Biochemist: The target is an SMI1/KNR4 family protein from Streptomyces, possibly just one domain of it, and the binder is a 67-residue minibinder.

Target: MLPAVARLARLVPPPAPPRPHDWSGVEARLGSALPADYRQLVDLYGGGFFAFPDDCRDQEIRLLAPGQEEPHNDLVAQSAERAEILADLWEQGEPRPAELRAAGSAVLPFAYVEGNGHFLYWLLRPGTAPHDWTVILNEGRGPEWEHYGVPAADFLLGVLTGTTDSSYFDPPTRTPRFLPDSAPRH

Starting binder: RRRDRYRFDPERADLAGDRVYVFVEVDRNDEVSVFVLQRDPSLRITVTVTVTKTGGVYSREVTVRLA

Computed backbone of the complex, before any changes:
């Protein structure tokens, strides 16, 4: 188990025993390999969201997972939809961020902020392996992108512990929780 | 600033073989902004957006139809 994932699991106990996934099958459908930290997170938590409120508001990050009935929460379906949206936005004049100007650069979503359209992506730089991918946020549309320069599990640990400097997340003031998709979600 | 705005997930509609996304945002003054993303901008559509605030919680209703 990767160190950041182990620390996350101690901070936010998984709701059930780990459930392995057919990751080779998922990666084939996605057309991309996935980082080990993300695969461990999904095996531990499944689909659902991390809740880490401060005194003023809820803060909730939904983890995309494979095999979800709701396409909006499904890793493969959402990856296709976000790629389509971004391509259309850029074609119609929305500027690319500097991080995505190099040929072969791409993003792949792994989470989003529940209750609004802020998306969390891996930044896929040309020639990098999945374990080197870092987190970048966009507000769902518009020119504002924020790059964090860390892998997904380290990013989640940072925001849930209040140690990540972010324009979008404040340090939580209550114990973080994970709320799994254990009821019908249509 | 980044917290001054509430943004809904985009609403998707499929019309006449095209896909339309409607982005809805509410600012700190409860003013609604709408952005419509069409793959075929020549397709004439009518977009109706209603935003309701009840007990400090925003909800939206979006209708997209051929003009």
């Amino acid at each position: 188990m990767l160190p950041a994932v182990a620390r996350l699991a101690r901070l936010v106990p998984p709701p059930a025993p780990p459930r392995p996934h057919d990751w080779s099958g998922v990666e084939a459908r996605l057309g991309s390999a996935l980082p080990a930290d993300y695969r461990q997170l999904v095996d531990l938590y499944g689909g659902g969201f991390f809740a880490f409120p401060d005194d003023c508001r809820d803060q909730e990050i939904r983890l995309l997972a494979p095999g979800q009935e709701e396409p909006h929460n499904d890793l493969v379906a959402q990856s296709a939809e976000r790629a389509e949206i971004l391509a259309d936005l850029w074609e119609q004049g929305e500027p690319r961020p500097a991080e995505l100007r190099a040929a072969g650069s791409a993003v792949l979503p792994f989470a989003y902020v529940e209750g609004n359209g802020h998306f969390l992506y891996w930044l896929l730089r040309p020639g990098t392996a999945p374990h080197d991918w870092t987190v970048i946020l966009n507000e769902g549309r518009g020119p504002e992108w924020e790059h964090y320069g860390v892998p997904a599990a380290d990013f989640l640990l940072g925001v849930l512990t209040g140690t990540t400097d972010s324009s979008y997340f404040d340090p939580p003031t209550r114990t973080p929780r994970f709320l799994p998709d254990s009821a019908p979600r249509h | 600033r980044r917290r001054d705005r509430y943004r809904f997930d985009p609403e998707r509609a499929d019309l006449a073989g095209d896909r339309v996304y409607v982005f809805v945002e509410v600012d700190r003054n409860d003013e609604v902004s709408v952005f419509v993303l069409q793959r075929d901008p020549s397709l004439r559509i009518t977009v109706t957006v209603t935003v309701t605030k009840t007990g400090g919680v925003y909800s939206r209703e979006v209708t997209v139809r051929l003009a």

Where do they meet?

Structural biologist: The binder's sheet lies against a target helix carrying E81, E84, I85, D88 and L89. Binder Y21, F23, F35 and L37 cover its hydrophobic patch and the nearby target R141, while binder R12, R19 and R39 pair with its acidic residues. The binder's N-terminal stretch runs past target G115, G117, E139 and Y168. All structures and binding effects here are computed estimates, untested by experiment.

Biochemist: The first round mutates the binder with R5D and F23Y. Is that likely to make it stickier toward the target?

Structural biologist: No, it is predicted to be far less sticky, with no reliable bound arrangement. Binder R5 forms a salt bridge with target E139, which aspartate could repel. Binder F23 rests on target I85 and R141, where an added hydroxyl may fit poorly. Either could be responsible, and we keep the starting design.

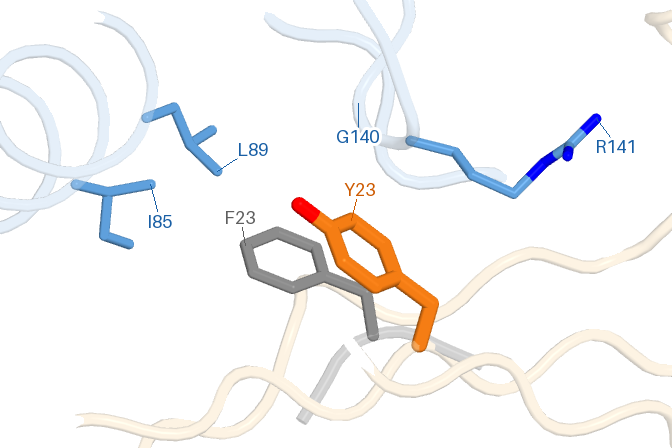
F23Y near target I85, L89 and R141, with the old side chain gray, the new one orange and target residues blue. In every panel, a dashed line is a polar contact in that particular model; the text goes by what most predictions agree on, which may be fewer bonds.

Biochemist: Should I expect D9P with R65E to leave binding intact, or change it?

Structural biologist: Change it, much for the better by prediction, making this the best design so far. Binder P9 gives up the aspartate's hydrogen bond to target H72 but still leans on it. Binder P10 now meets target I85, and binder R7 trades its bonds to the target's G117 and R141 backbone for contacts with N116 and H118. Proline restricts the backbone and may steady this loop, though E65, away from the target, could also contribute.

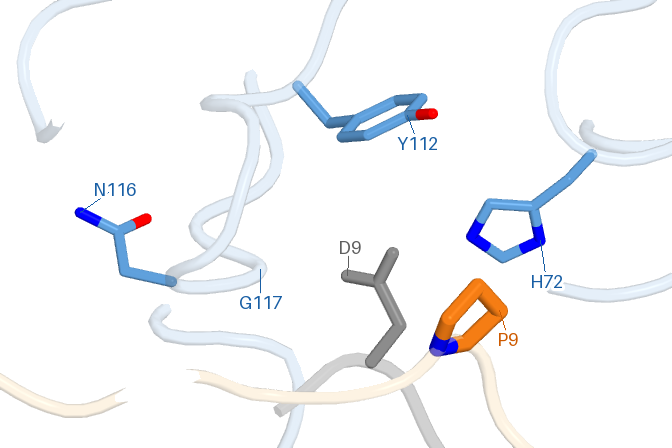
D9P beside target H72, Y112 and N116.

Biochemist: Would adding R2L and E25Y give a stronger or a weaker candidate?

Structural biologist: Much weaker, it seems, and its placement becomes uncertain. Binder R2 donates hydrogen bonds to the backbone of target S167 and Y168, which a leucine side chain cannot do. Binder E25 only grazes target R141, but tyrosine adds bulk and removes a complementary charge. Neither mutation stays.

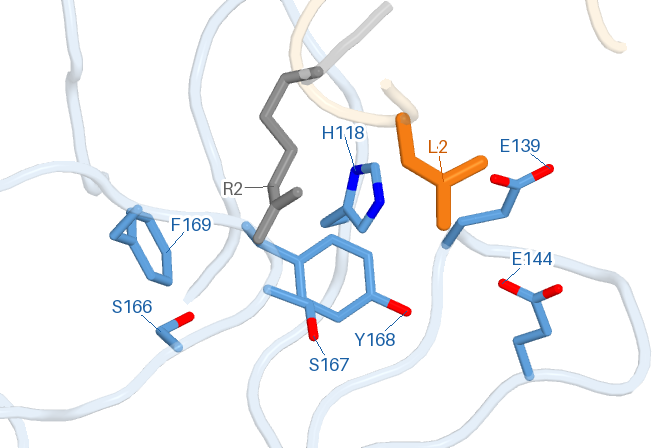
R2L with target S167, Y168 and F169.

Biochemist: Would Y21K with F35I hurt the binder's grip?

Structural biologist: Yes, it is expected to weaken binding severely, and no convincing complex emerges. Binder Y21 lies on target E81 and I85, and binder F35 on target L89 and R141. Lysine might seem suited to an acidic helix, but losing both rings probably uncovers the hydrophobic patch.

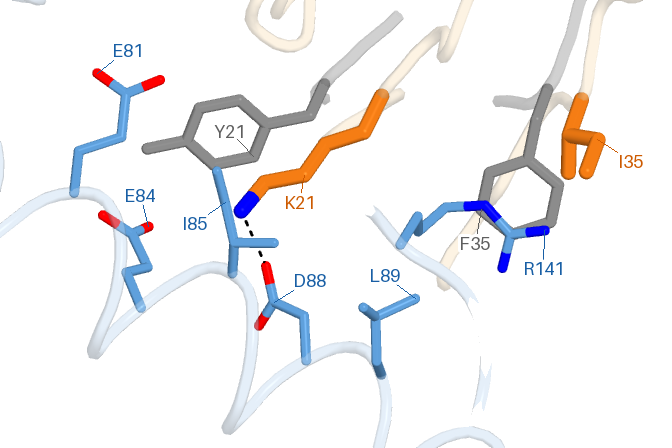
Y21K and F35I facing target E81, I85, L89 and R141.

Biochemist: Are R5K and F23E likely to make the binder stickier?

Structural biologist: No, likely far less sticky, with no dependable docking. Binder R5 now only brushes target G115 and N116, and lysine keeps its charge. I suspect F23E more: although glutamate could pair with target R141, it replaces the ring on target I85 with a charge that is costly to bury.

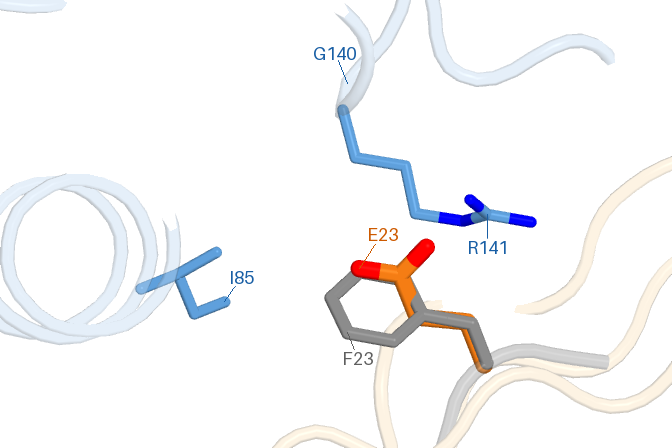
F23E, overlaid on the earlier design's pose, near target I85 and R141.

Biochemist: Should I expect R7Y and R19Y to preserve binding or change it?

Structural biologist: Change it, with a large predicted loss. Binder Y7 hydrogen-bonds to target E139, and binder Y19 to target E84 and D88, but the arginines form salt bridges with those same residues. Position 7 also switches its backbone pairing from target G115 to G117. Neutral hydrogen bonds may be poor substitutes for charge on this acidic surface.

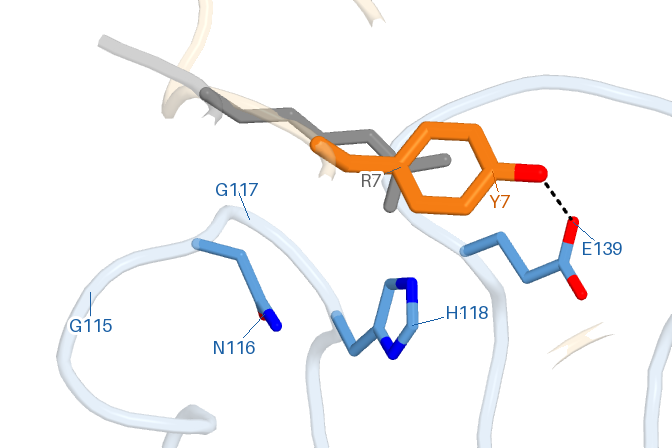
R7Y among target G115, G117, H118 and E139.

Biochemist: Would a variant with Y21F and T54V be a stronger or a weaker candidate?

Structural biologist: Stronger, the predictions say, and it becomes the best design so far. Binder F21 loses the hydroxyl's bond to target E84 and rests against E81, E84 and I85. That suggests the ring matters more than the hydroxyl. Binder V54 makes no lasting target contact, but valine suits strands and may help the fold, so the credit is unresolved.

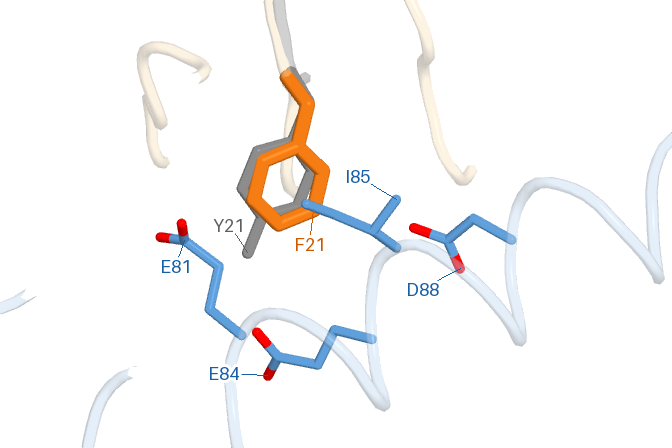
Y21F against target E81, E84 and I85.

Biochemist: Would V20L with T50V hurt the grip?

Structural biologist: Yes, modelled binding weakens, so both are dropped. Neither binder strand position has steady contact with the target before or after, so the contacts don't explain it. An effect on the binder's own packing is possible.

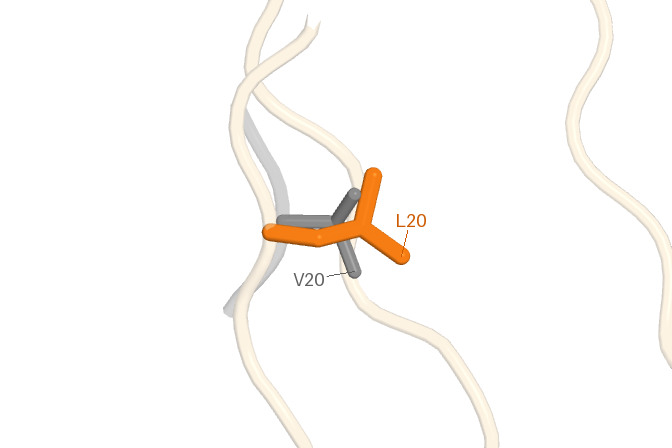
V20L, with no target residue close enough to be drawn.

Biochemist: Is R1W with F35Y likely to make it stickier?

Structural biologist: No, likely much less sticky, and the binder finds no clear position. Binder R1 lies along target S167 and Y168, hydrogen-bonding to the S167 backbone, and tryptophan may not reproduce that. At binder position 35, tyrosine keeps the ring but brings a polar group toward target L89. I can't separate the effects.

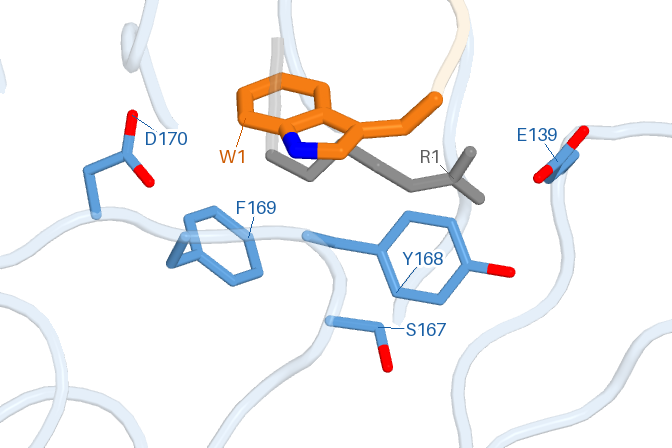
R1W, overlaid on the earlier design's pose, beside target S167 and Y168.

Biochemist: Should I expect F23I and L37F to leave binding intact?

Structural biologist: No, it is predicted to change sharply for the worse, leaving no trustworthy pose. Binder F23 covers target I85 and R141, while binder L37 fits against target I85, D88 and L89. Both positions stay hydrophobic, but the ring moves from one to the other, so shape probably matters as well as hydrophobicity.

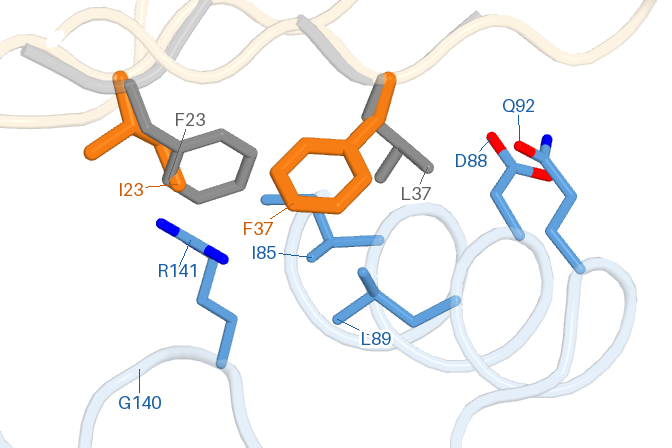
L37F and F23I, overlaid on the earlier design's pose, near target I85, L89 and R141.

Biochemist: Would P9G with F35L make a stronger or a weaker candidate?

Structural biologist: Far weaker, it seems. Binder G9 leaves target H72 and bonds to the N116 backbone, while binder R7 loses hydrogen bonds to target G115, N116 and H118. Binder L35 still touches target R141 but no longer L89. New salt bridges from binder R3 and R5 apparently cannot offset what may be a looser loop and thinner packing.

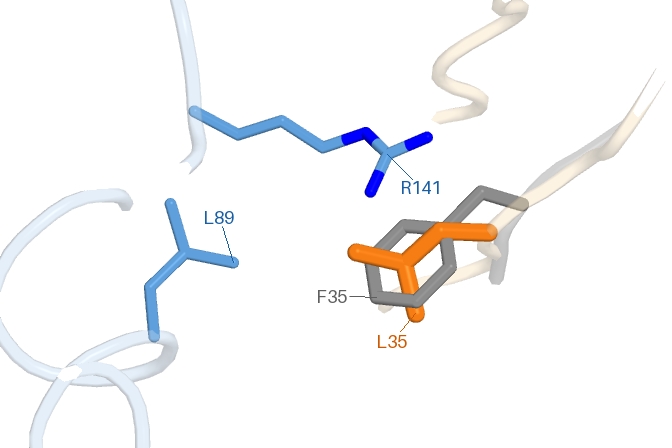
F35L with target L89 and R141.

Biochemist: Would P9S and Q38H hurt the grip?

Structural biologist: Yes, predicted binding falls steeply, though the contacts don't show why. Binder S9 still touches target H72, and binder H38 keeps the backbone hydrogen bond to target Q92. Losing proline's rigidity would fit the glycine and aspartate versions too, but histidine may share the blame.

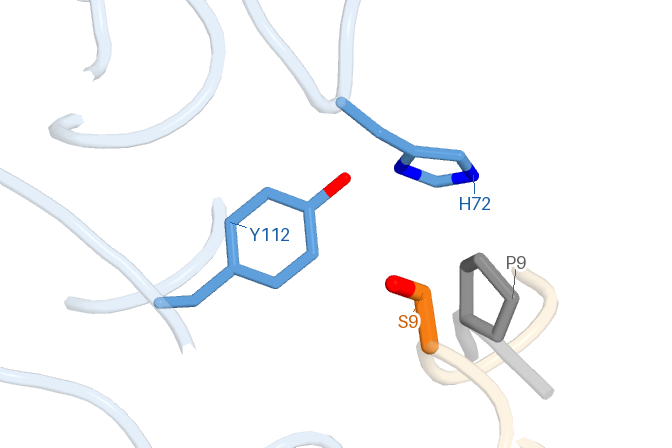
P9S next to target H72 and Y112.

Biochemist: Are R7L and F23V likely to make the binder stickier?

Structural biologist: No, likely far less sticky, without a credible bound pose. Leucine cannot supply binder R7's salt bridge to target E139 or its hydrogen bond to target H118. Valine at binder position 23 is probably too short to span target I85 and R141 as the ring does.

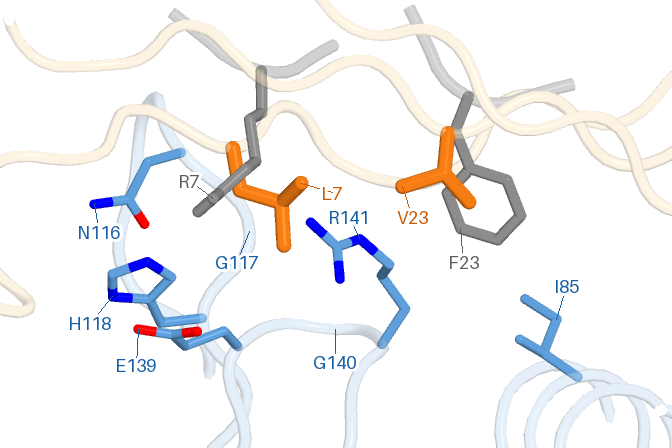
R7L and F23V with target I85, H118, E139 and R141.

Biochemist: Should I expect R7W with R19I to leave binding intact, or change it?

Structural biologist: Change it, greatly for the worse in the prediction. Binder W7 sits against target H118 and E139 without arginine's polar bonds, and binder I19 loses the salt bridges to target E84 and D88. Binder P9 and P10 also come away from target H72 and I85. Hydrophobic bulk seems no replacement for this pair of arginines.

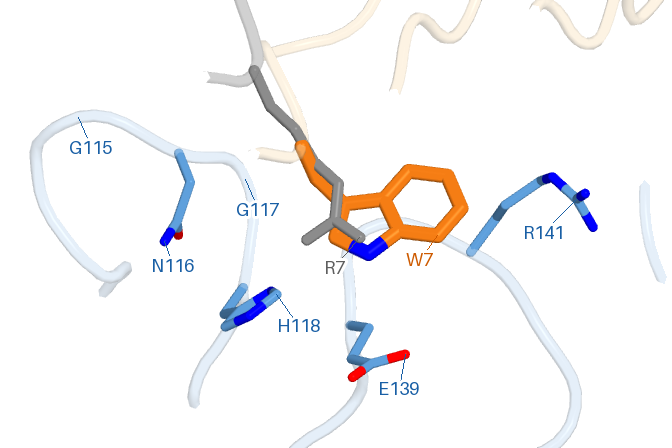
W7 replacing R7 near target N116, H118 and E139.

Biochemist: Would E11M with E25D be a stronger or a weaker candidate?

Structural biologist: Stronger, it appears, giving a new best design so far. The reason is unclear: binder position 11 has no steady target contact either way, and D25 only skims target R141, as glutamate does. Nearby, binder R5 gains a hydrogen bond to the target's N116 backbone, while binder R7 exchanges its bonds to N116 and H118 for one to the E139 backbone. Removing a negative charge might also suit this acidic site.

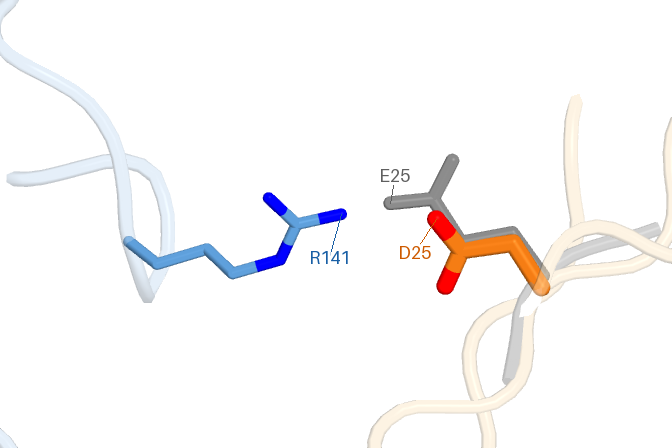
E25D near target R141.

Biochemist: Would F35E and L37I hurt the grip?

Structural biologist: Yes, they are expected to weaken it badly, and the docking becomes unreliable. Glutamate puts a charge where binder F35 covers target L89. Isoleucine branches closer to the backbone than binder L37 and may fit less well against target I85, D88 and L89.

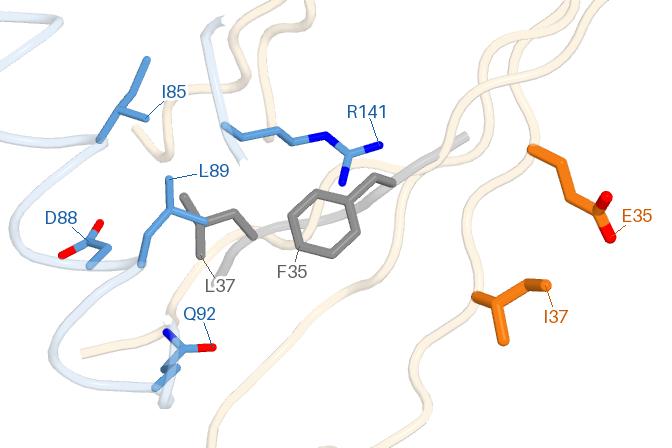
L37I and F35E, overlaid on the earlier design's pose, facing target I85, L89 and R141.

Biochemist: Is R5Q with F21I likely to make it stickier?

Structural biologist: No, likely much less sticky, with no well-defined complex. Glutamine is shorter than binder R5 and uncharged, so it may miss the target's N116 backbone. Isoleucine lacks the flat face that binder F21 lays across target E81, E84 and I85.

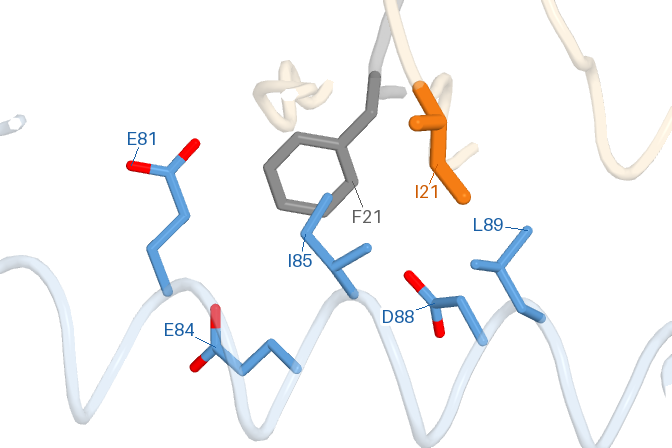
F21I beside target E81, E84 and I85.

Biochemist: Should I expect F21L and F23R to leave binding intact, or change it?

Structural biologist: Change it, with a large predicted drop and no settled pose. Both binder rings on target I85 disappear. Leucine probably covers less of the helix, and arginine at position 23 risks repulsion from target R141.

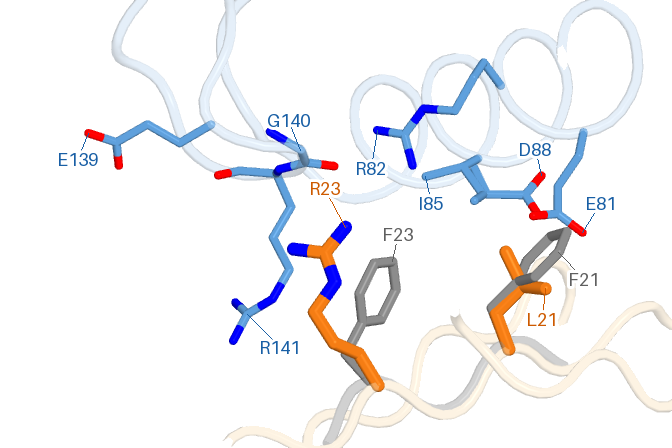
F23R and F21L, overlaid on the earlier design's pose, near target E81, I85 and R141.

Biochemist: Which design comes out best overall?

Structural biologist: The one carrying D9P, E11M, Y21F, E25D, T54V and R65E. It is predicted to bind far better than the start, with a confidently modelled interface.

Its sequence: RRRDRYRFPPMRADLAGDRVFVFVDVDRNDEVSVFVLQRDPSLRITVTVTVTKVGGVYSREVTVELA

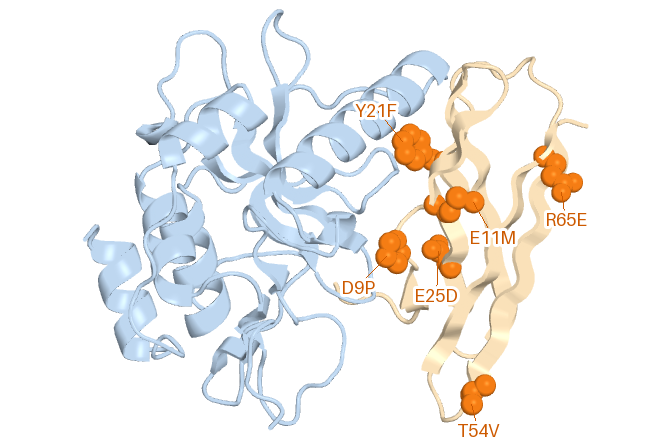
The whole final complex, with the target pale blue, the binder pale orange and side chains that differ from the start as orange spheres.

Biochemist: So what does this target want from a binder?

Structural biologist: The predictions favor a closely fitted hydrophobic center: phenylalanines at binder positions 21, 23 and 35 and leucine at 37, covering target I85, L89 and neighboring R141. Around it, they favor binder R19 pairing with target E84 and D88, supported by R12 and R39. Binder R5 and R7 supply hydrogen bonds along the target's G115, N116 and E139 backbone, and proline at binder position 9 rests on target H72.

Because mutations come in pairs, each individual preference is an inference. Still, the predictions argue against charges, hydroxyls or smaller side chains in place of the central phenylalanines, reshaping binder L37, replacing the contacting arginines with hydrophobic or aromatic residues, and making position 9 more flexible.